Interviewer: The starting design is a 64-residue minibinder: PLSLTPEEKALAKFYLEELLYYSSLKKRGELTPEDREAYEEVKEAYREFFEAVGERRRAFKAAR

Its target is an SMI1/KNR4 family protein from Delftia: MTNIHSLMLNYQREMKNIGEMIGFPSAAKVINENKIYAIDGVTKYDLSPMLRDRFIFCDRWDDFYLSQNMLSLDEINSFPYNAKLVEWISLRKENWDHVPPESVGDSFCSIFSFNPYEPEEIYIDWSDSRKEPTIWHCAQSDYYKYDNLEEFFMEISKI

Here is the predicted structure of the unmutated complex.
Amino acid sequence: MTNIHSLMLNYQREMKNIGEMIGFPSAAKVINENKIYAIDGVTKYDLSPMLRDRFIFCDRWDDFYLSQNMLSLDEINSFPYNAKLVEWISLRKENWDHVPPESVGDSFCSIFSFNPYEPEEIYIDWSDSRKEPTIWHCAQSDYYKYDNLEEFFMEISKI
Amino acid sequence: PLSLTPEEKALAKFYLEELLYYSSLKKRGELTPEDREAYEEVKEAYREFFEAVGERRRAFKAAR
Repeated sequence: MTNIHSLMLNYQREMKNIGEMIGFPSAAKVINENKIYAIDGVTKYDLSPMLRDRFIFCDRWDDFYLSQNMLSLDEINSFPYNAKLVEWISLRKENWDHVPPESVGDSFCSIFSFNPYEPEEIYIDWSDSRKEPTIWHCAQSDYYKYDNLEEFFMEISKI
Repeated sequence: PLSLTPEEKALAKFYLEELLYYSSLKKRGELTPEDREAYEEVKEAYREFFEAVGERRRAFKAAR
């Protein structure tokens, strides 16, 4: 069991312990692709070890955190061809200037999760060329930075 | 609670569908002055909605 797998299970336990109703992670799918697209639709990055382990844990996870849906690799990589998501991100960019984080840019961000109800996303930030990318939680006019995916799951488990 | 209630989810979807409608009119150059006012009103209502959710989440975390 990888550390990411243990952290994701621990997150589920912590939410249950505080009485929060979150969704269930889907069954994992065989990963045939080792690339992940940025939201610009053309730039691609290699899956990091932590991200690969996330997709080994589950394909997608609806309602995993603050009503957000954790997207499948297929959904992330088809993002520029998903008219509904493109339309919603366009609407958010038109009205709220924090999608994606202003300092990063579309060619350096992959979408990790999407809130279908609020102007809130979580992005994978590739801009600093580290082995594990930075995670940005963009919530309305605020955003929060996590050094990697393990840090993200550790911090959201603390509530 | 941290998660949206079913009622909050329905309201959010209503606001977002309204915003998408007005945004599409704007992109086509079909946004009348009356539509522009309605668009701004929906934007403000949606902002009030998600700010109220944020306040609830902060209160929940503070009580723990």

How does the binder sit?

Designer: Every structure and outcome here is a computed prediction, unverified by measurement. The binder's opening loop runs along the target's Glu20 and Ser67. Its first helix covers target Tyr117, Trp88 and Leu91 and reaches Glu94, while its second crosses target Asn95, Trp96 and Pro119. We call the best design so far the reference, and substitutions always refer to the binder.

Interviewer: The first step is Leu4Ala, Leu20Phe and Lys26Arg. Which binds more strongly, variant or reference?

Designer: Neither; they are predicted to be about equivalent. Ala4 keeps its backbone hydrogen bond to target Ser67 but loses side-chain packing. Phe20 adds target Trp88 to its neighbours Glu87 and Leu91, and Arg26 preserves the salt bridge to target Glu94. Gains and losses may cancel.

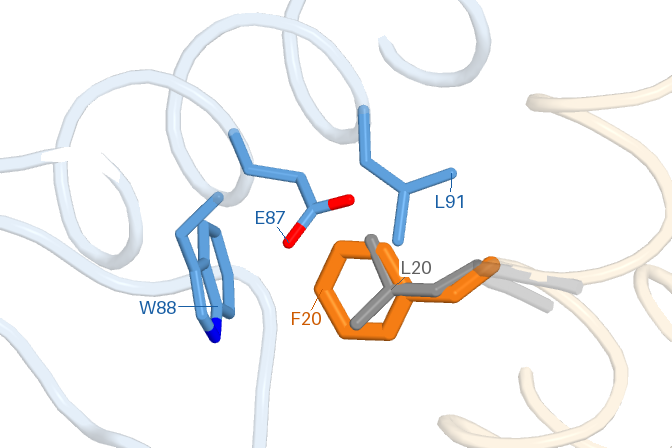
Leu20Phe beside target Glu87, Trp88 and Leu91, with the old side chain gray, the new one orange and target residues blue. Only one of the repeated predictions is pictured each time, with dashes for its possible hydrogen bonds; the discussion ignores those that don't recur across predictions.

Interviewer: How do Leu2Ala and Ser3Gly affect recognition?

Designer: Predicted recognition is essentially the same. Ala2 gives up packing against target Glu20, Leu66 and Ile159, but both loop positions still hydrogen-bond to that glutamate through their backbone, which may matter more than their side chains.

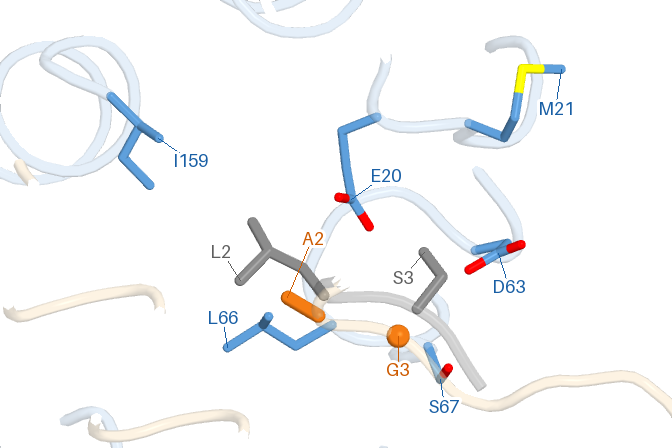
Leu2Ala and Ser3Gly near target Glu20, Leu66 and Ile159.

Interviewer: Does a variant with Leu4Ala, Lys9Met and Leu16Val at least match the reference?

Designer: No, it is predicted to fall far short. Ala4 now only grazes target Ser67, and Met9 cannot form lysine's salt bridge to target Asp63. Val16 still meets target Trp88 and Tyr117. The lost charge pair is a plausible cause, though it is not isolated.

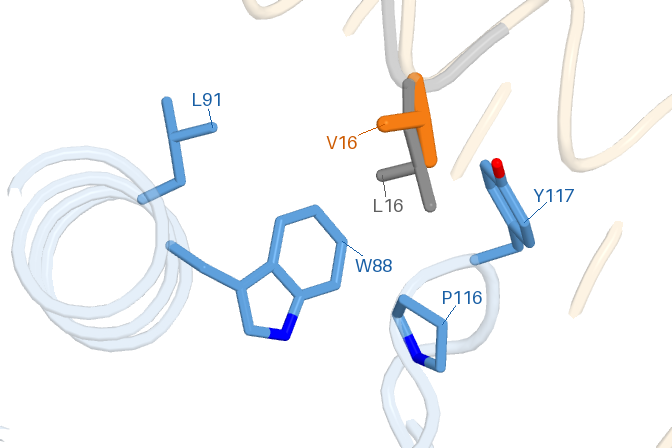
Leu16Val among target Trp88, Leu91 and Tyr117.

Interviewer: Do Lys9Ala and Leu20Tyr reduce affinity?

Designer: Yes, predicted affinity decreases. Tyr20 reaches target Trp88, as phenylalanine does, while Ala9 stays against target Tyr117 without bridging to Asp63. That again points toward the binder's Lys9, although the tyrosine's hydroxyl could also carry a cost.

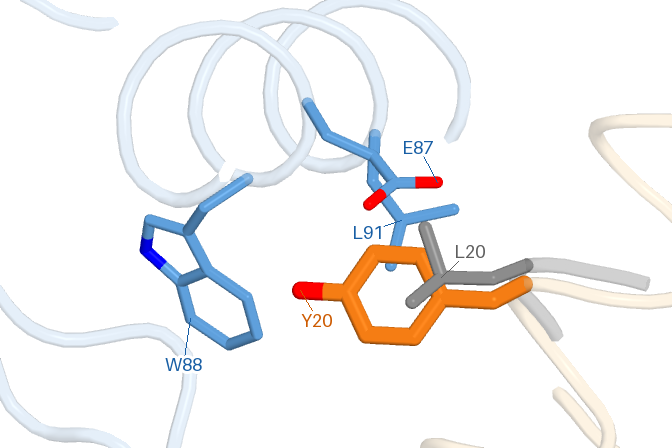
Leu20Tyr beside target Glu87, Trp88 and Leu91.

Interviewer: Does binding survive Leu4Phe, Tyr46Glu and Arg64Pro intact?

Designer: No, it is predicted to weaken greatly. The variant cannot be placed reliably, so its contacts are unknown. In the reference, Tyr46 on the second helix rests on target Trp96 and Pro119 and hydrogen-bonds to the backbone of Tyr117. A carboxylate probably suits that nonpolar patch poorly, but either loop substitution could contribute.

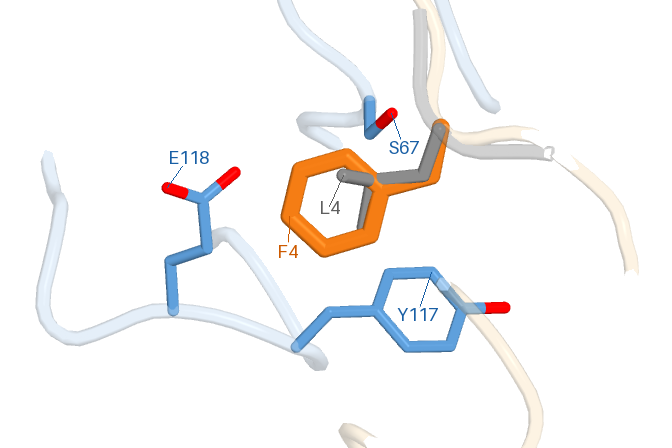
Leu4Phe, laid onto the earlier design's pose, near target Ser67, Tyr117 and Glu118.

Interviewer: How does Pro1Tyr with Lys26His rank against the reference?

Designer: The reference is expected to bind more strongly. Tyr1 gains a backbone hydrogen bond to target Glu20, but His26 loses the salt bridge to target Glu94, and the binder's Ser23 and Tyr39 release Glu94 too. Histidine, shorter and mostly neutral, seems a poor replacement for lysine or arginine here.

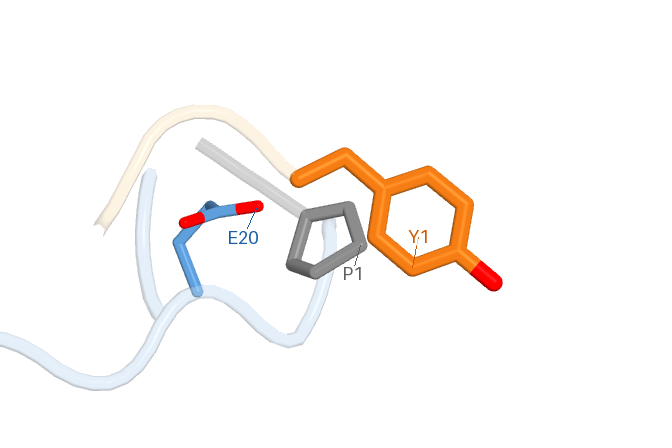
Pro1Tyr next to target Glu20.

Interviewer: What do Tyr46His and Arg57Met do to recognition?

Designer: Modelled recognition suffers badly. His46 keeps target Trp96 but loses Pro119 and the bond to Tyr117. Further along that helix, Met57 gives up arginine's hydrogen bond to target Leu66 and salt bridge to Glu118. The smaller ring may not span tyrosine's site, though the effects cannot be separated.

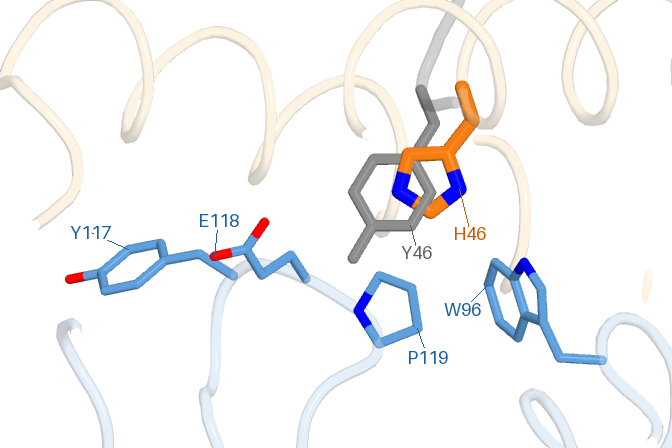
Tyr46His among target Trp96, Tyr117 and Pro119.

Interviewer: I need something as good as the reference. Does Leu16Ala with Tyr46Lys clear that bar?

Designer: No, its predicted binding falls short. Ala16 no longer reaches target Trp88, and Lys46 trades tyrosine's contacts for a hydrogen bond to the backbone of target Asn95. The binder's Leu4 and Lys9 also slip off target Tyr117, so poorer coverage of the target's aromatic rings is a likely reason.

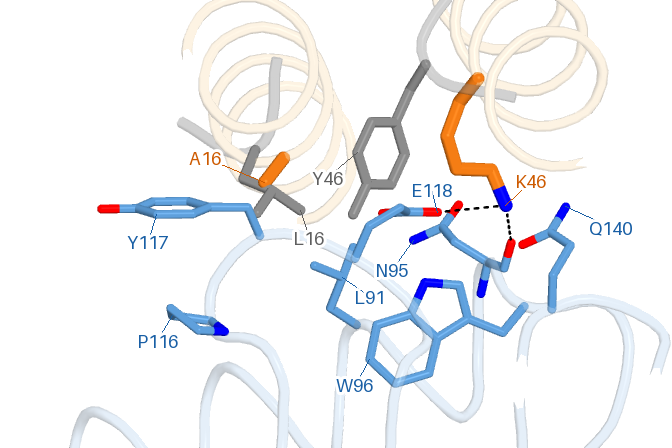
Tyr46Lys and Leu16Ala near target Asn95, Trp96 and Tyr117.

Interviewer: Do Lys13Arg and Lys61Ala lower affinity?

Designer: No, computed affinity seems steady. Arg13 lies against target Tyr117 as lysine does, while Ala61 all but leaves target Ile159. That contact, near the end of the second helix, appears dispensable.

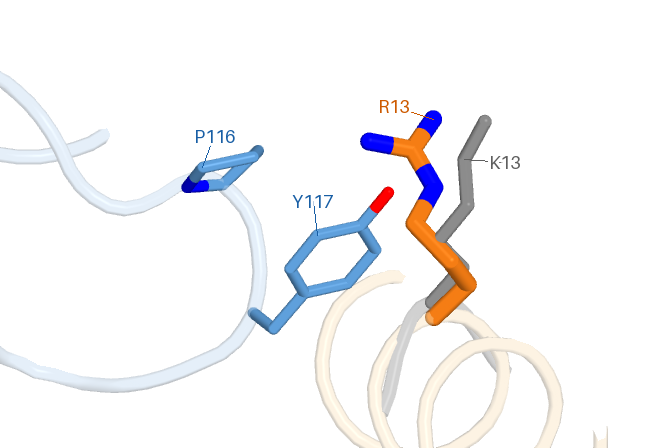
Lys13Arg beside target Pro116 and Tyr117.

Interviewer: Does binding hold up with Leu4Lys and Lys43Val?

Designer: No, it weakens in the prediction. Lys4 gains a salt bridge to target Glu118 but loses packing against Ser67. Val43 gives up a hydrogen bond to target Asn95 and picks up Trp96. These mixed changes do not clearly explain the decline.

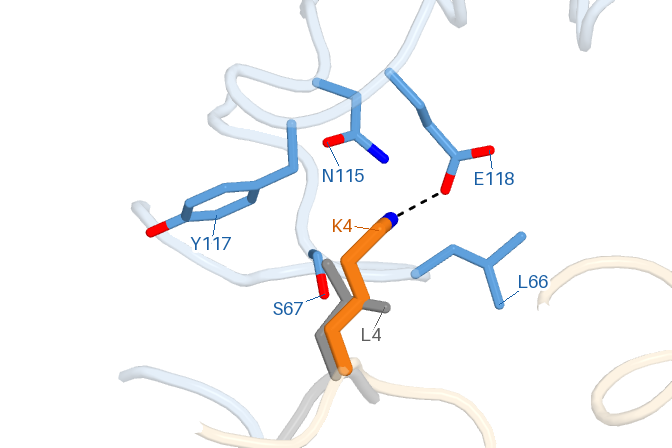
Leu4Lys near target Ser67, Tyr117 and Glu118.

Interviewer: Which is stronger, the reference or Ala12Ile with Leu20His?

Designer: The reference, by a wide predicted margin. His20 hydrogen-bonds to target Glu87 but abandons Leu91, and Ile12 touches target Tyr117 as alanine does. Lost hydrophobic cover may be responsible, or the branched isoleucine may crowd a close approach.

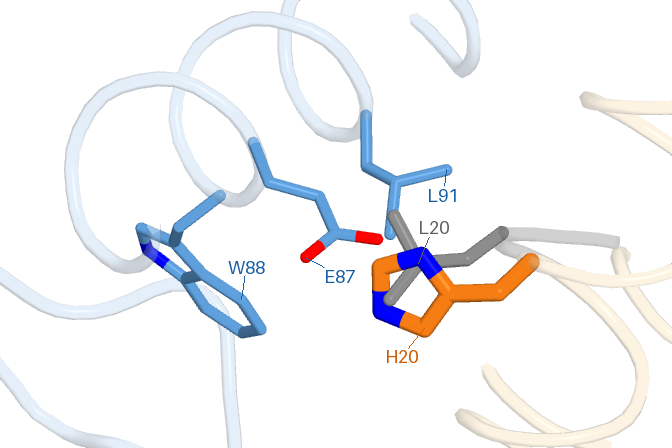
Leu20His beside target Glu87, Trp88 and Leu91.

Interviewer: How does recognition respond to Leu20Phe with Arg57Gln?

Designer: Predicted recognition improves, and this variant becomes the reference. Phe20 extends across target Glu87, Trp88 and Leu91, whereas Gln57 only brushes target Leu66 and Glu118, so arginine's bonds appear unnecessary. Aromatic packing is an appealing explanation, but Phe20 also appears in the neutral first step and cannot take sole credit.

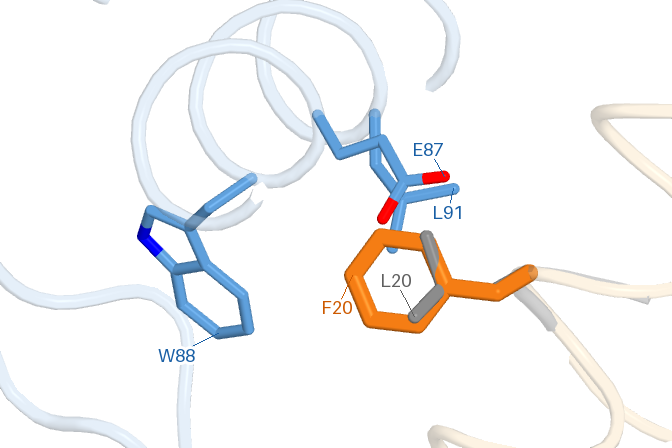
Leu20Phe with target Glu87, Trp88 and Leu91.

Interviewer: Does adding Leu2Phe and Leu4Ser meet that new standard?

Designer: No, modelled binding falls far below it. Phe2 keeps its backbone bond to target Glu20. Ser4 hydrogen-bonds to target Glu118 but loses both the backbone bond to Ser67 and the packing against Tyr117, which suggests a less securely seated loop.

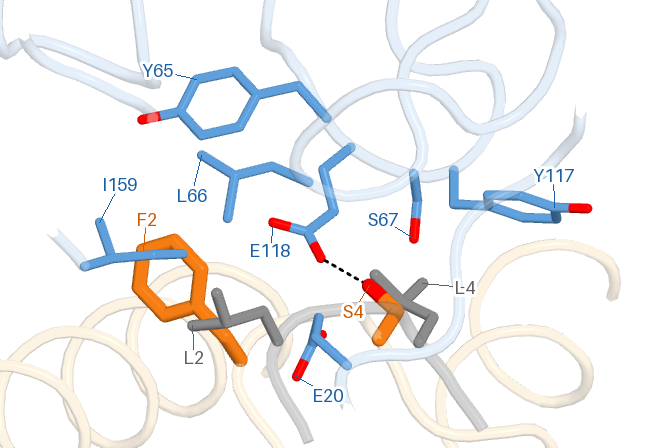
Leu2Phe and Leu4Ser near target Glu20, Ser67, Tyr117 and Glu118.

Interviewer: Do Lys13Glu, Lys43Met and Arg64Gln cost any affinity?

Designer: No, predicted affinity increases, and all three enter the reference. Glu13 settles against target Tyr117, where lysine has no lasting contact in the preceding design. Met43 drops the hydrogen bond to target Asn95 but lies against it and Trp96, and Gln64 shifts from target Ile18 to Ile159. Valine at 43 has the same partners in a losing variant, so methionine's flexibility may matter, or the accompanying substitutions may decide it.

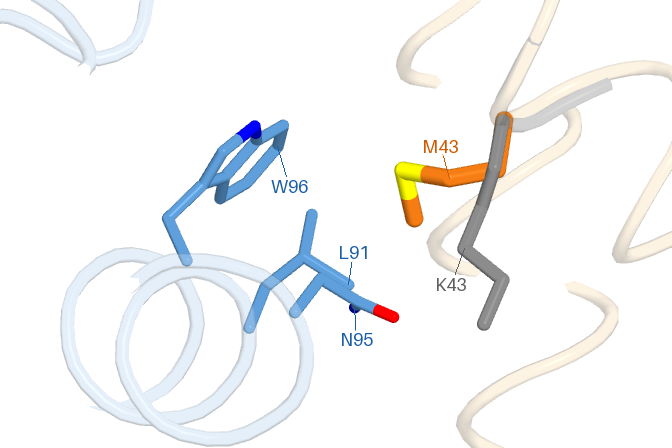
Lys43Met beside target Leu91, Asn95 and Trp96.

Interviewer: Does binding come through Phe50Tyr and Gln64Trp intact?

Designer: Yes, it is predicted to be about the same, so the reference stays. Tyr50 keeps phenylalanine's packing partners and hydrogen-bonds to target Trp96, though the backbone bond to Gln140 goes. Trp64 moves to target Ile18. The exchanges bring no evident net gain.

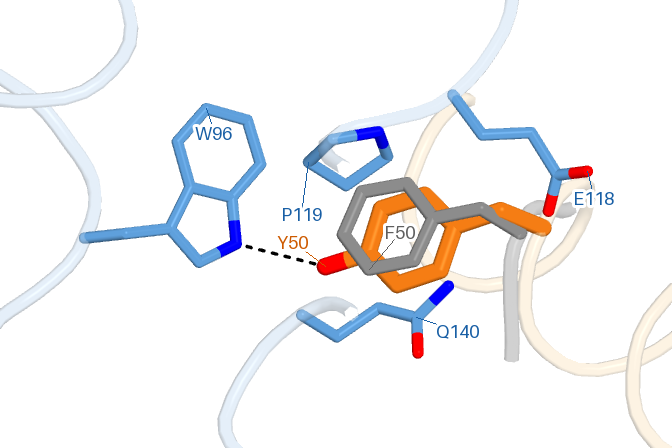
Phe50Tyr among target Trp96, Glu118, Pro119 and Gln140.

Interviewer: Where does Ser3Thr with Phe50Ile rank?

Designer: The variant is predicted to be stronger and becomes the reference. Thr3 adds a side-chain hydrogen bond to target Glu20. Ile50 keeps target Trp96, Pro119 and Gln140 while losing Glu118 and the backbone bond to Gln140, and the binder's Arg47 now engages target Asn95 and Trp96. Either substitution could drive the gain, but position 50 apparently needs no ring.

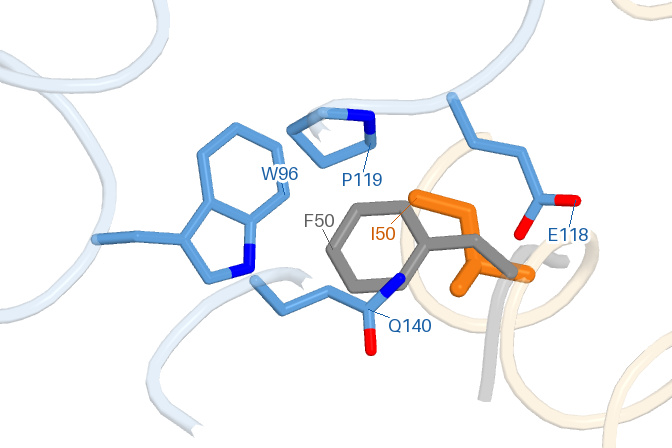
Phe50Ile among target Trp96, Glu118, Pro119 and Gln140.

Interviewer: What is the effect of Leu19Asn and Phe20Lys on recognition?

Designer: Predicted recognition suffers severely. No dependable binding arrangement emerges, so the new contacts are unknown. Both original side chains cover target Leu91, and replacing them with an amide and a charge probably dismantles that hydrophobic patch.

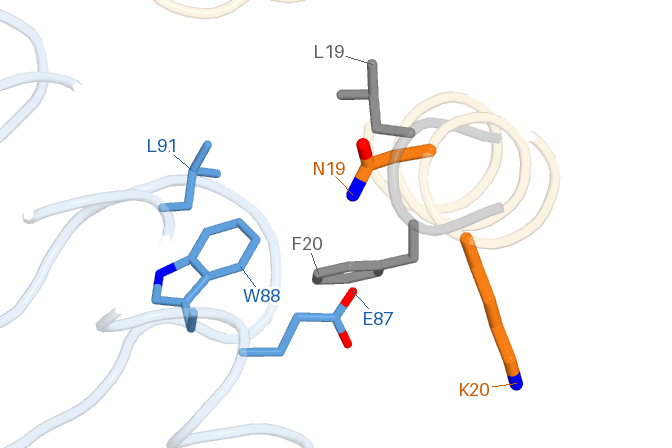
Phe20Lys and Leu19Asn near target Glu87, Trp88 and Leu91.

Interviewer: Is Lys9Tyr with Glu13Thr at least as good as the reference?

Designer: No, it is expected to be far weaker. Tyr9 retains target Tyr117 but loses the Asp63 salt bridge, Thr13 scarcely reaches target Tyr117, and the binder's Ile50 leaves target Trp96. Every replacement of Lys9 accompanies a decline, which suggests its charge matters.

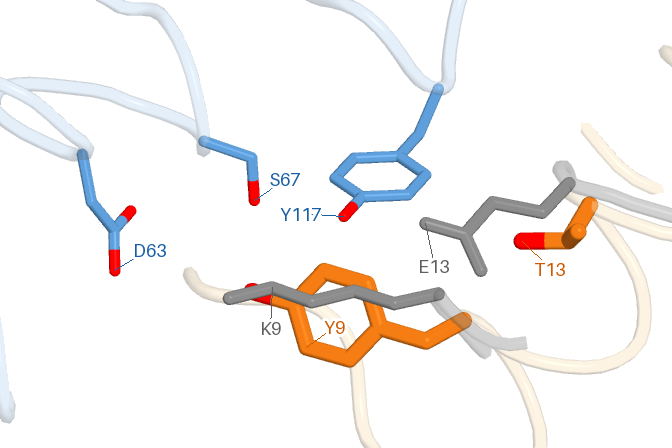
Lys9Tyr and Glu13Thr near target Asp63, Ser67 and Tyr117.

Interviewer: Which design is best overall?

Designer: The one carrying Ser3Thr, Lys13Glu, Leu20Phe, Lys43Met, Phe50Ile, Arg57Gln and Arg64Gln. It is predicted to bind far better than the start, with a confidently modelled interface.

Its sequence is: PLTLTPEEKALAEFYLEELFYYSSLKKRGELTPEDREAYEEVMEAYREFIEAVGERQRAFKAAQ

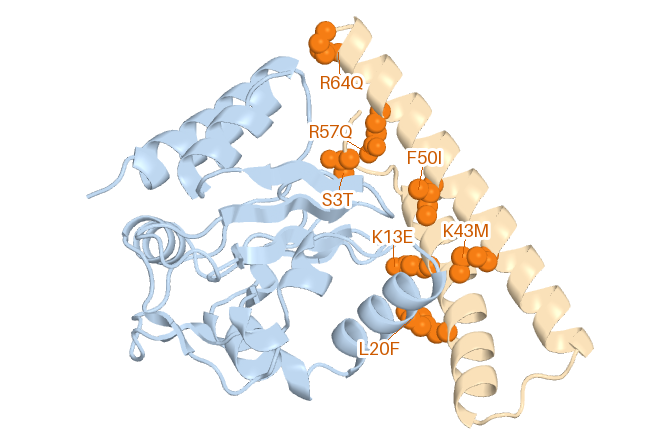
The final complex, with the target pale blue, the binder pale orange and side chains that differ from the start as orange spheres.

Interviewer: What does this target want from a binder?

Designer: The predictions favor hydrophobic cover flanked by charge pairs, though each position's role is inferred from combined substitutions. On the first helix, that means leucines at 16 and 19 and a large nonpolar residue such as phenylalanine at 20, together covering target Tyr117, Trp88 and Leu91. Long, positive side chains at 9 and 26 suit target Asp63 and Glu94.

On the second helix, they favor tyrosine at 46, methionine at 43 and isoleucine at 50 around target Trp96. The opening loop does best with backbone bonds to target Glu20 and Ser67, threonine at 3 and leucine at 4. Positions 57, 61 and 64 seem more forgiving.

They argue against removing the charge at 9 or 26, replacing Tyr46, shrinking Leu16, or putting strongly polar residues at 4, 19 or 20. A new hydrogen bond or salt bridge is no guarantee of progress, since several variants gain one and are still predicted to bind more weakly.